# Mutating a nanobody against a Shewanella DUF6916 protein

The target was a DUF6916 domain-containing protein from Shewanella.

Target sequence: MIDQANNLPIPSYQTFKQLIGKTVNVEDPQGNHLELIIDEIVTGSAHNQNYESFTTRLKDTLPNRVPQGCYTFSHPIIGKQWLFCSAISATQYEIVINREVEL

Starting nanobody, numbered sequentially along the chain: DVQLVESGGGLVQPGGSLRLSCAASESISSINVLAWYRQGPGEQRELVAVILLTGSTYYADSVKGRFTISRDNAKNMVYLLMSNLRPEDTAVYYCNRYQHIPWGQGTQVTVSS

Co-folded model of the target and the binder:
């Protein structure tokens, strides 16, 4: 069993907030790596103390490097997270997280 | 708002197969991202499979090679074909649009020996 860093549960809103301003590694299906900066975390209308709904916004310094799709995002604080990433502009991306607080 | 209703869950033995269905109340022809999620006992809901309007598909490592997502835009249906099922696949399965809330009721899949 070797999933401490690879298959962690989806992190909380508070955990993602710790990454604002920091870089995360993004691995594509071919094993190529690049880094994106976590720019801000925006809560959605369903976000409350029992249910977290938030969008992590990321930015790049070079355009068009992350076409929409699923990627592995990693950082020591969040481990490895397989997530769908949407492009909202040439250098801006979004990841939506929905999770229940304390099941 | 498009309503999505899951069905087709049940009790199955390890190694068995099931096909889950997701019926949409309106046309899905313009919905870019449709997905299946699952939630096991005491766990968060996790993304299992994604299908884009283009036909591109993505799968979590835990299900890759065993599950197949498909969409039938003419019938307003999304499917998840599950094969070689394992006890750890036991969960409530949800169909949804990416970034859309609320969740449906889901359909229970139980894999037990």
């Amino acid at each position: 069993m070797i999933d401490q860093a690879n298959n962690l549960p989806i992190p909380s809103y508070q955990t993602f907030k710790q990454l604002i301003g920091k870089t995360v590694n993004v691995e594509d299906p071919q094993g190529n790596h690049l880094e994106l900066i976590i720019d801000e975390i925006v809560t959605g209308s369903a976000h409350n103390q029992n249910y977290e709904s938030f969008t992590t916004r990321l930015k790049d310094t070079l355009p068009n490097r992350v076409p929409q799709g699923c990627y592995t995002f990693s950082h020591p604080i969040i481990g490895k997270q397989w997530l769908f990433c949407s492009a909202i502009s040439a250098t801006q991306y979004e990841i939506v997280i929905n999770r229940e607080v304390e099941l | 708002d498009v309503q999505l209703v899951e069905s087709g869950g049940g009790l199955v033995q390890p190694g068995g197969s099931l096909r889950l269905s997701c019926a949409a109340s309106e046309s899905i022809s313009s919905i870019n991202v449709l997905a299946w999620y699952r939630q096991g006992p005491g766990e968060q809901r996790e993304l299992v499979a994604v299908i884009l309007l283009t036909g591109s598909t993505y799968y979590a490592d835990s299900v890759k090679g065993r599950f197949t997502i498909s969409r039938d835009n003419a019938k307003n249906m999304v499917y998840l074909l599950m094969s070689n099922l394992r006890p750890e696949d036991t969960a409530v399965y949800y169909c949804n649009r990416y970034q859309h809330i609320p969740w449906g009721q889901g359909t229970q899949v139980t894999v037990s020996s």

All structures and binding effects described here came from computation, not from measurement.

## 1. Leucine 52 to aspartate

Mutating leucine 52 to aspartate in the binder's CDR2 was expected to weaken binding greatly. Leu52 had rested against the target's Gln68 and Phe84, whereas the mutant could not be placed reliably. A charged carboxylate was probably a poor substitute for hydrocarbon beside an aromatic ring. The starting nanobody remained the working design.

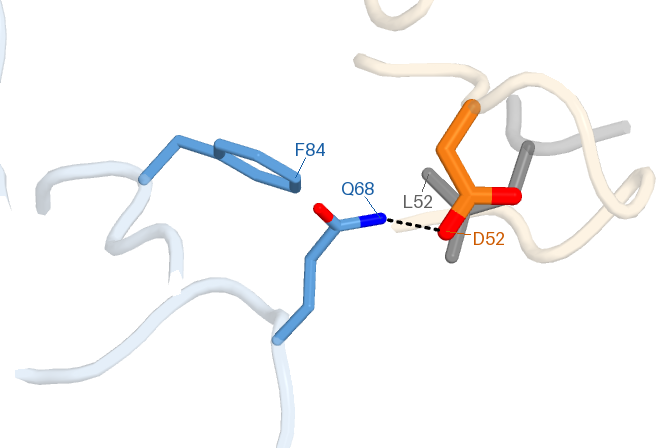
Leucine 52 to aspartate, with the old side chain in gray, the new one in orange, and target Gln68 and Phe84 in blue. These views use one predicted model apiece and draw its polar contacts as dashes; the text counts only contacts that most of the models share.

## 2. Tyrosine 58 to tryptophan

Versus the working design, the tyrosine 58 to tryptophan mutant was predicted to be the weaker binder. In CDR2, Tyr58 had lain against the target's Gly69, Cys70 and Trp82. No dependable binding arrangement emerged with tryptophan, whose larger ring may have been hard to accommodate there. The mutation was dropped.

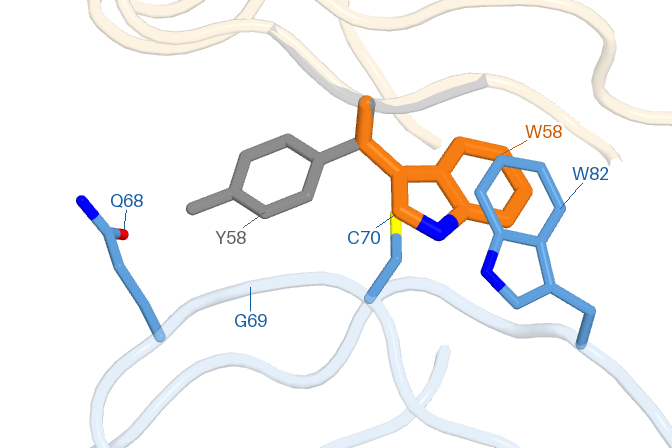
Tyrosine 58 to tryptophan, overlaid on the earlier pose, with target Gln68, Gly69, Cys70 and Trp82.

## 3. Positions 50, 58 and 59

In the predictions, a CDR2 mutant combining valine 50 to leucine, tyrosine 58 to histidine and tyrosine 59 to leucine performed far worse than the working design. Val50 had contacted target Cys70 and Phe84, Tyr58 had covered the adjoining patch, and Tyr59 had only grazed target Trp82. The mutant's placement was uncertain, and no single mutation could be blamed.

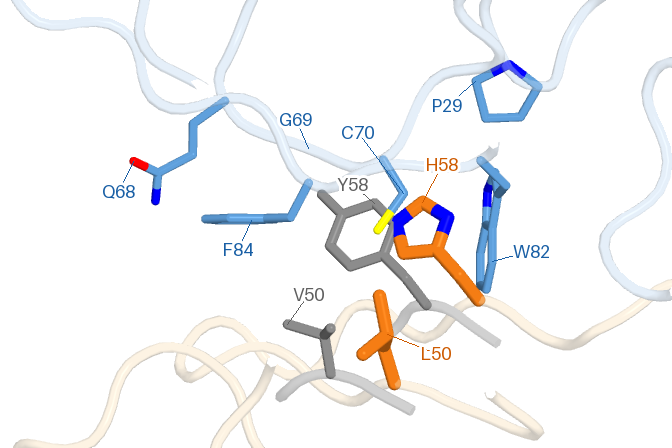
Tyrosine 58 to histidine and valine 50 to leucine, near target Gly69, Cys70, Trp82 and Phe84.

## 4. Tyrosine 58 to proline

With tyrosine 58 mutated to proline, the nanobody was predicted to be a much tighter partner for the target. Pro58 kept the contacts with target Cys70 and Trp82 and gave up the one with Gly69, so contacts alone did not explain the gain. A compact, rigid ring may have suited this spot better than a large aromatic one, consistent with the tryptophan result. This mutant became the working design.

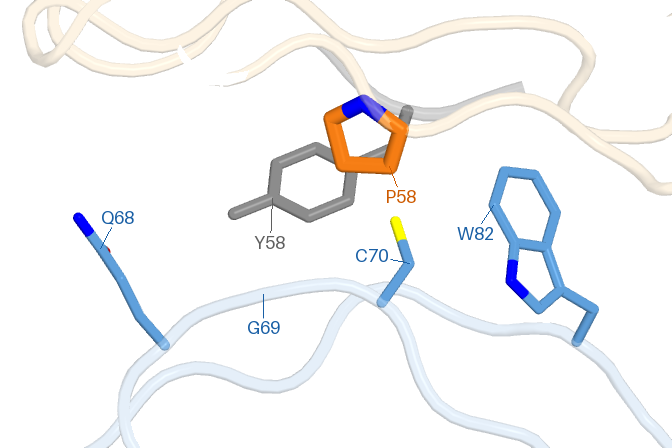
Tyrosine 58 to proline, with target Gln68, Gly69, Cys70 and Trp82.

## 5. Positions 32, 33 and 98

Asparagine 32 to glycine and valine 33 to glycine in CDR1 were combined with tyrosine 98 to glutamate in CDR3; the computed verdict was beneficial. Asn32 had hydrogen-bonded to target Gln68 and Val33 had leaned on target Phe84, whereas the glycines only skimmed this surface. Tyr98 had lain against target Phe84 and Val96 and hydrogen-bonded to their backbone. Glu98 stayed against Phe84 but bonded instead to target Gln68 and Ser86, both able to donate hydrogen bonds to a carboxylate.

Elsewhere, binder Leu52 gained contact with target Gln68 and Gly69, and binder Asp61 came close to the like-charged target Asp3. Binder Gln44 lost contact with target Ile10, and binder Arg45 lost its salt bridge to target Glu100. The glycines may have made room for the glutamate's new bonds, though this mutant could not separate their effects. All three mutations entered the working design alongside Pro58.

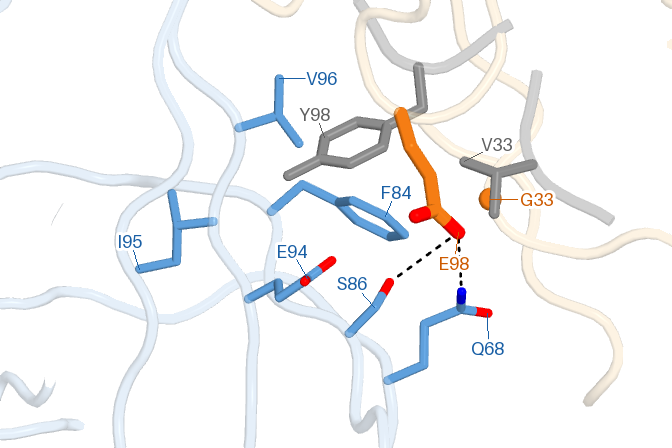
Tyrosine 98 to glutamate and valine 33 to glycine, near target Gln68, Phe84, Ser86 and Val96.

## 6. Positions 50, 58 and 101

On mutating valine 50 to isoleucine, proline 58 to serine and isoleucine 101 to histidine, predicted binding went down sharply. Val50 and Pro58 had together covered target Cys70, Trp82 and Phe84, while Ile101 in CDR3 had nestled against target Ala46, Tyr51 and Asn98. No trustworthy complex emerged, perhaps because both largely nonpolar patches were disturbed at once. The working design was unchanged.

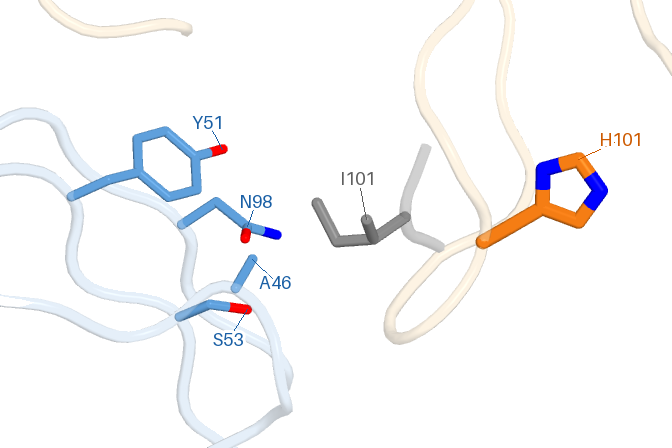
Isoleucine 101 to histidine, overlaid on the earlier pose, with target Ala46, Tyr51, Ser53 and Asn98.

## 7. Positions 33, 59 and 99

Together, glycine 33 to threonine, tyrosine 59 to proline and glutamine 99 to asparagine were expected to weaken binding severely. The nanobody sat differently on the target: Thr33 now pressed on target Phe84, and Pro59 lost the tyrosine's faint touch on target Trp82. In CDR3, Gln99 had hydrogen-bonded to target Val96 and Asn98. The shorter Asn99 bonded to the backbone of target Phe84, Val96 and Asn98 and lay against Leu83, Phe84 and Ile97. These plausible contacts did not explain the loss, and the mutant was set aside.

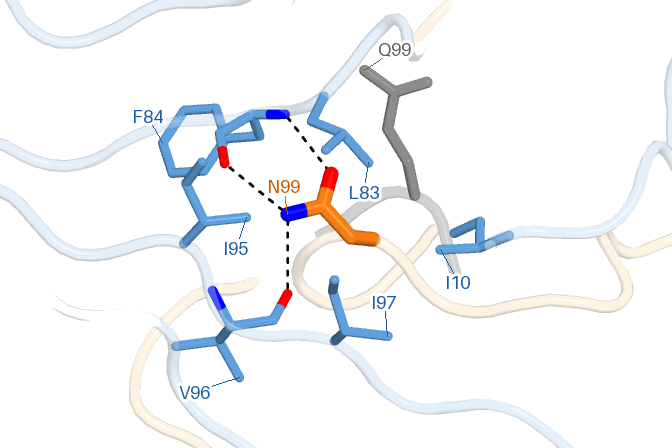
Glutamine 99 to asparagine, with the old binder overlaid on the new pose, near target Leu83, Phe84, Val96 and Ile97.

## 8. Positions 33, 52 and 98

Versus the working design, the mutant carrying glycine 33 to serine, leucine 52 to tyrosine and glutamate 98 to aspartate was modelled as by far the weaker binder. All three original residues had faced target Gln68 and Phe84. The mutant's contacts could not be established, but added bulk at 33 and 52 or a shorter reach at 98 could each have hurt.

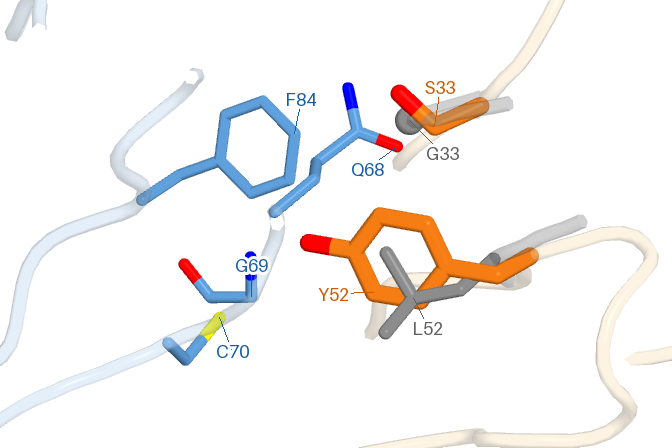
Leucine 52 to tyrosine and glycine 33 to serine, overlaid on the earlier pose, with target Gln68, Gly69, Cys70 and Phe84.

## 9. Glutamate 98 to histidine

Against the target, the glutamate 98 to histidine mutant was computed to perform far worse than the working design. His98 still met target Phe84, but the hydrogen bonds to Gln68 and Ser86 disappeared, and binder Ile101 lost contact with target Ala46. This suggested that the glutamate's value lay largely in its polar bonds. Glu98 was kept.

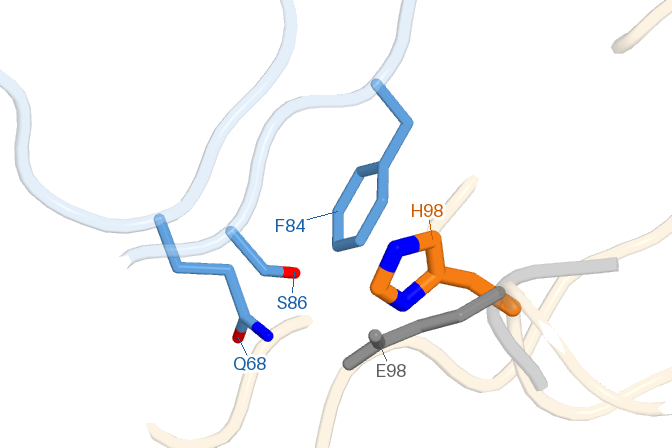
Glutamate 98 to histidine, with target Gln68, Phe84 and Ser86.

## 10. Positions 52, 59 and 98

With leucine 52 to glycine, tyrosine 59 to arginine and glutamate 98 to arginine built in, the nanobody was predicted to be a much looser partner. Glycine removed the side chain that had met target Gln68, Gly69 and Phe84, and Arg98 put a long cation where an acceptor had served target Gln68 and Ser86. Either could have mattered, as could the charge at peripheral position 59, but the complex was too uncertain to tell.

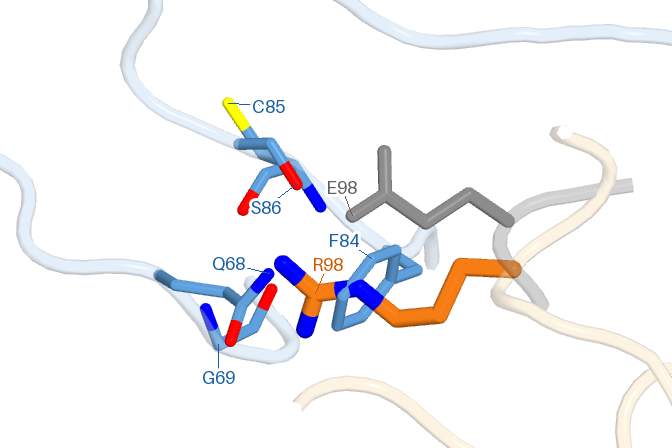
Glutamate 98 to arginine, overlaid on the earlier pose, near target Gln68, Phe84 and Ser86.

## 11. Positions 32, 33 and 98

For glycine 32 to threonine, glycine 33 to glutamate and glutamate 98 to glycine, the computed verdict was strongly detrimental. The carboxylate that had bonded to target Gln68 and Ser86 was gone, and side chains were added where CDR1 had skirted target Gln68 and Phe84. No convincing placement was found. In this combination, a glutamate at 33 apparently could not stand in for the one at 98.

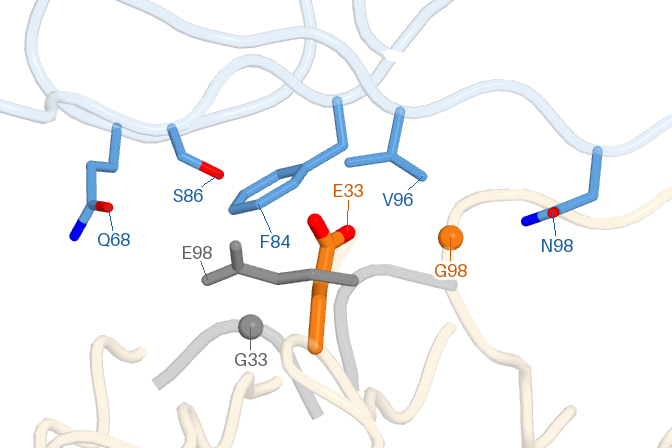
Glutamate 98 to glycine and glycine 33 to glutamate, near target Gln68, Phe84 and Ser86.

## 12. Leucine 52 to tyrosine

With leucine 52 to tyrosine alone, predicted binding fell steeply. Leucine had fitted against target Gln68, Gly69 and Phe84, whereas the mutant had no well-defined position on the target. Since aspartate had also fared badly here, the site seemed to prefer a medium-sized aliphatic side chain. Leu52 stayed.

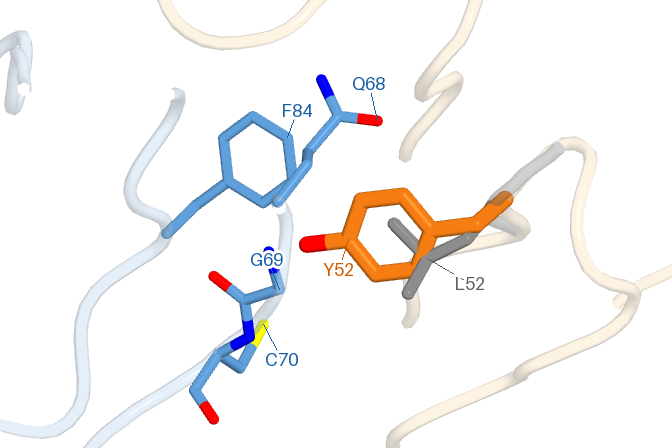
Leucine 52 to tyrosine, overlaid on the earlier pose, with target Gln68, Gly69, Cys70 and Phe84.

## 13. Positions 32, 52 and 98

Glycine 32 to arginine, leucine 52 to methionine and glutamate 98 to aspartate were jointly expected to weaken binding greatly. Each position had bordered target Gln68, and the new contacts could not be assigned. Keeping 52 nonpolar and 98 acidic was not enough in this mutant. Their exact shapes may have mattered, or the bulky arginine may have been responsible.

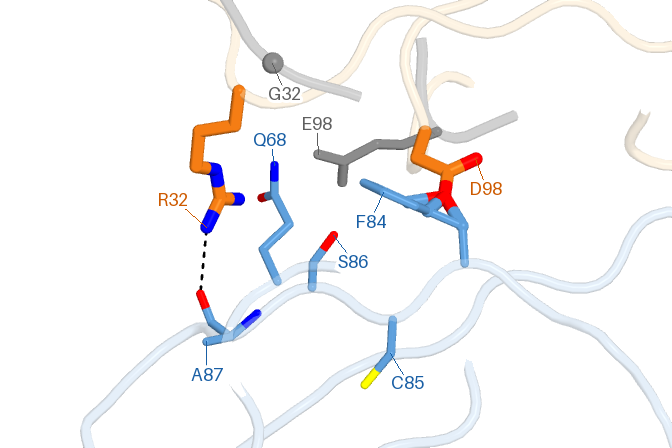
Glutamate 98 to aspartate and glycine 32 to arginine, near target Gln68, Phe84 and Ser86.

## 14. Isoleucine 101 to asparagine

Compared with the working design, the isoleucine 101 to asparagine mutant was predicted to be a far weaker binder. Ile101 had sat against target Ala46, Tyr51 and Asn98, and without it the complex became uncertain. Asparagine is smaller and polar, so the loss of hydrophobic contact was a likely cause. Ile101 was retained.

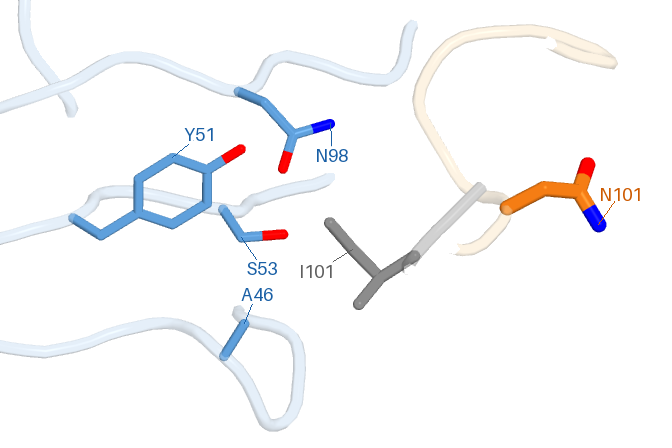
Isoleucine 101 to asparagine, overlaid on the earlier pose, with target Ala46, Tyr51, Ser53 and Asn98.

## 15. Glycine 32 to asparagine

The glycine 32 to asparagine mutant, which restored the starting residue, performed far worse than the working design in the predictions. Like glycine, Asn32 only brushed target Gln68, without recovering its original hydrogen bond. Binder Leu52 lost contact with target Gln68, as did binder Ile101 with target Ala46. Meanwhile, binder Gln44 regained target Ile10, and binder Asp61 moved away from target Asp3. These scattered changes suggested that glycine helped indirectly, through how the nanobody was seated.

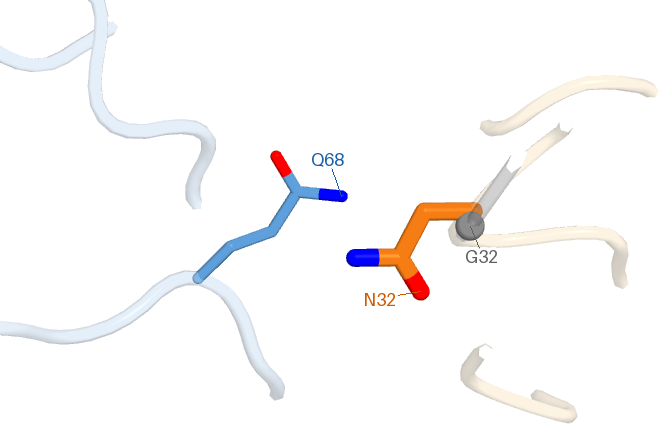
Glycine 32 to asparagine, with target Gln68.

## 16. Positions 50, 59 and 101

Engineering in valine 50 to isoleucine, tyrosine 59 to aspartate and isoleucine 101 to leucine was predicted to give the target a much looser partner. Val50 had met target Cys70 and Phe84, Tyr59 had been at the edge of target Trp82, and Ile101 had occupied the patch around target Tyr51. The mutant could not be positioned with confidence, so the two conservative changes in shape could not be disentangled from the new charge. None was adopted.

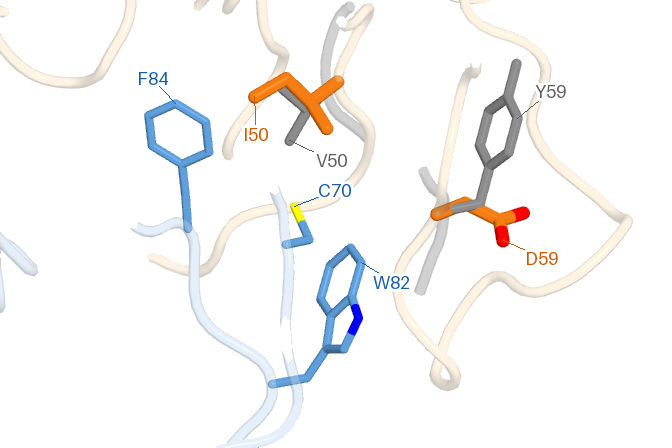
Valine 50 to isoleucine and tyrosine 59 to aspartate, with target Cys70, Trp82 and Phe84.

## The final design and what the target favored

Mutant 5 was the best design overall, carrying asparagine 32 to glycine, valine 33 to glycine, tyrosine 58 to proline and tyrosine 98 to glutamate. It was predicted to bind far better than the starting nanobody, and its interface was modelled with moderate confidence.

Final sequence: DVQLVESGGGLVQPGGSLRLSCAASESISSIGGLAWYRQGPGEQRELVAVILLTGSTPYADSVKGRFTISRDNAKNMVYLLMSNLRPEDTAVYYCNREQHIPWGQGTQVTVSS

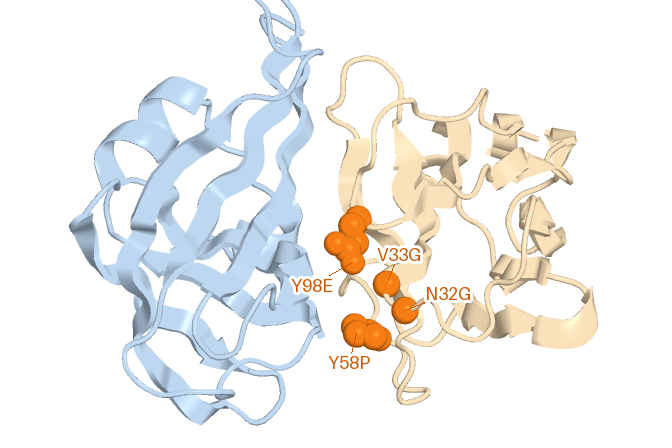
The whole final complex, with the target in pale blue, the binder in pale orange, and side chains that differ from the start as orange spheres.

The predictions favored compact nonpolar side chains over the target's Cys70, Trp82 and Phe84, supplied by binder Val50, Leu52 and Pro58, although Val50 was never mutated alone. In CDR3 they favored glutamate at 98, hydrogen-bonding to target Gln68 and Ser86, and hydrophobic isoleucine at 101, against target Ala46, Tyr51 and Asn98. In CDR1 they preferred glycine to asparagine at 32. Support for binder Gly33, and for Gln99 with its bonds to target Val96 and Asn98, came only from combined mutations.

The binder's framework contributed contacts that were never varied: Leu47 and Ala60 against target Trp82, Gln39 and Gln44 bonding to target Glu100, and Trp103 bonding to target Tyr51. With that framework in place, the predictions most clearly favored avoiding aspartate or tyrosine at binder position 52, large aromatic rings at 58, histidine at 98, and asparagine at 32 or 101.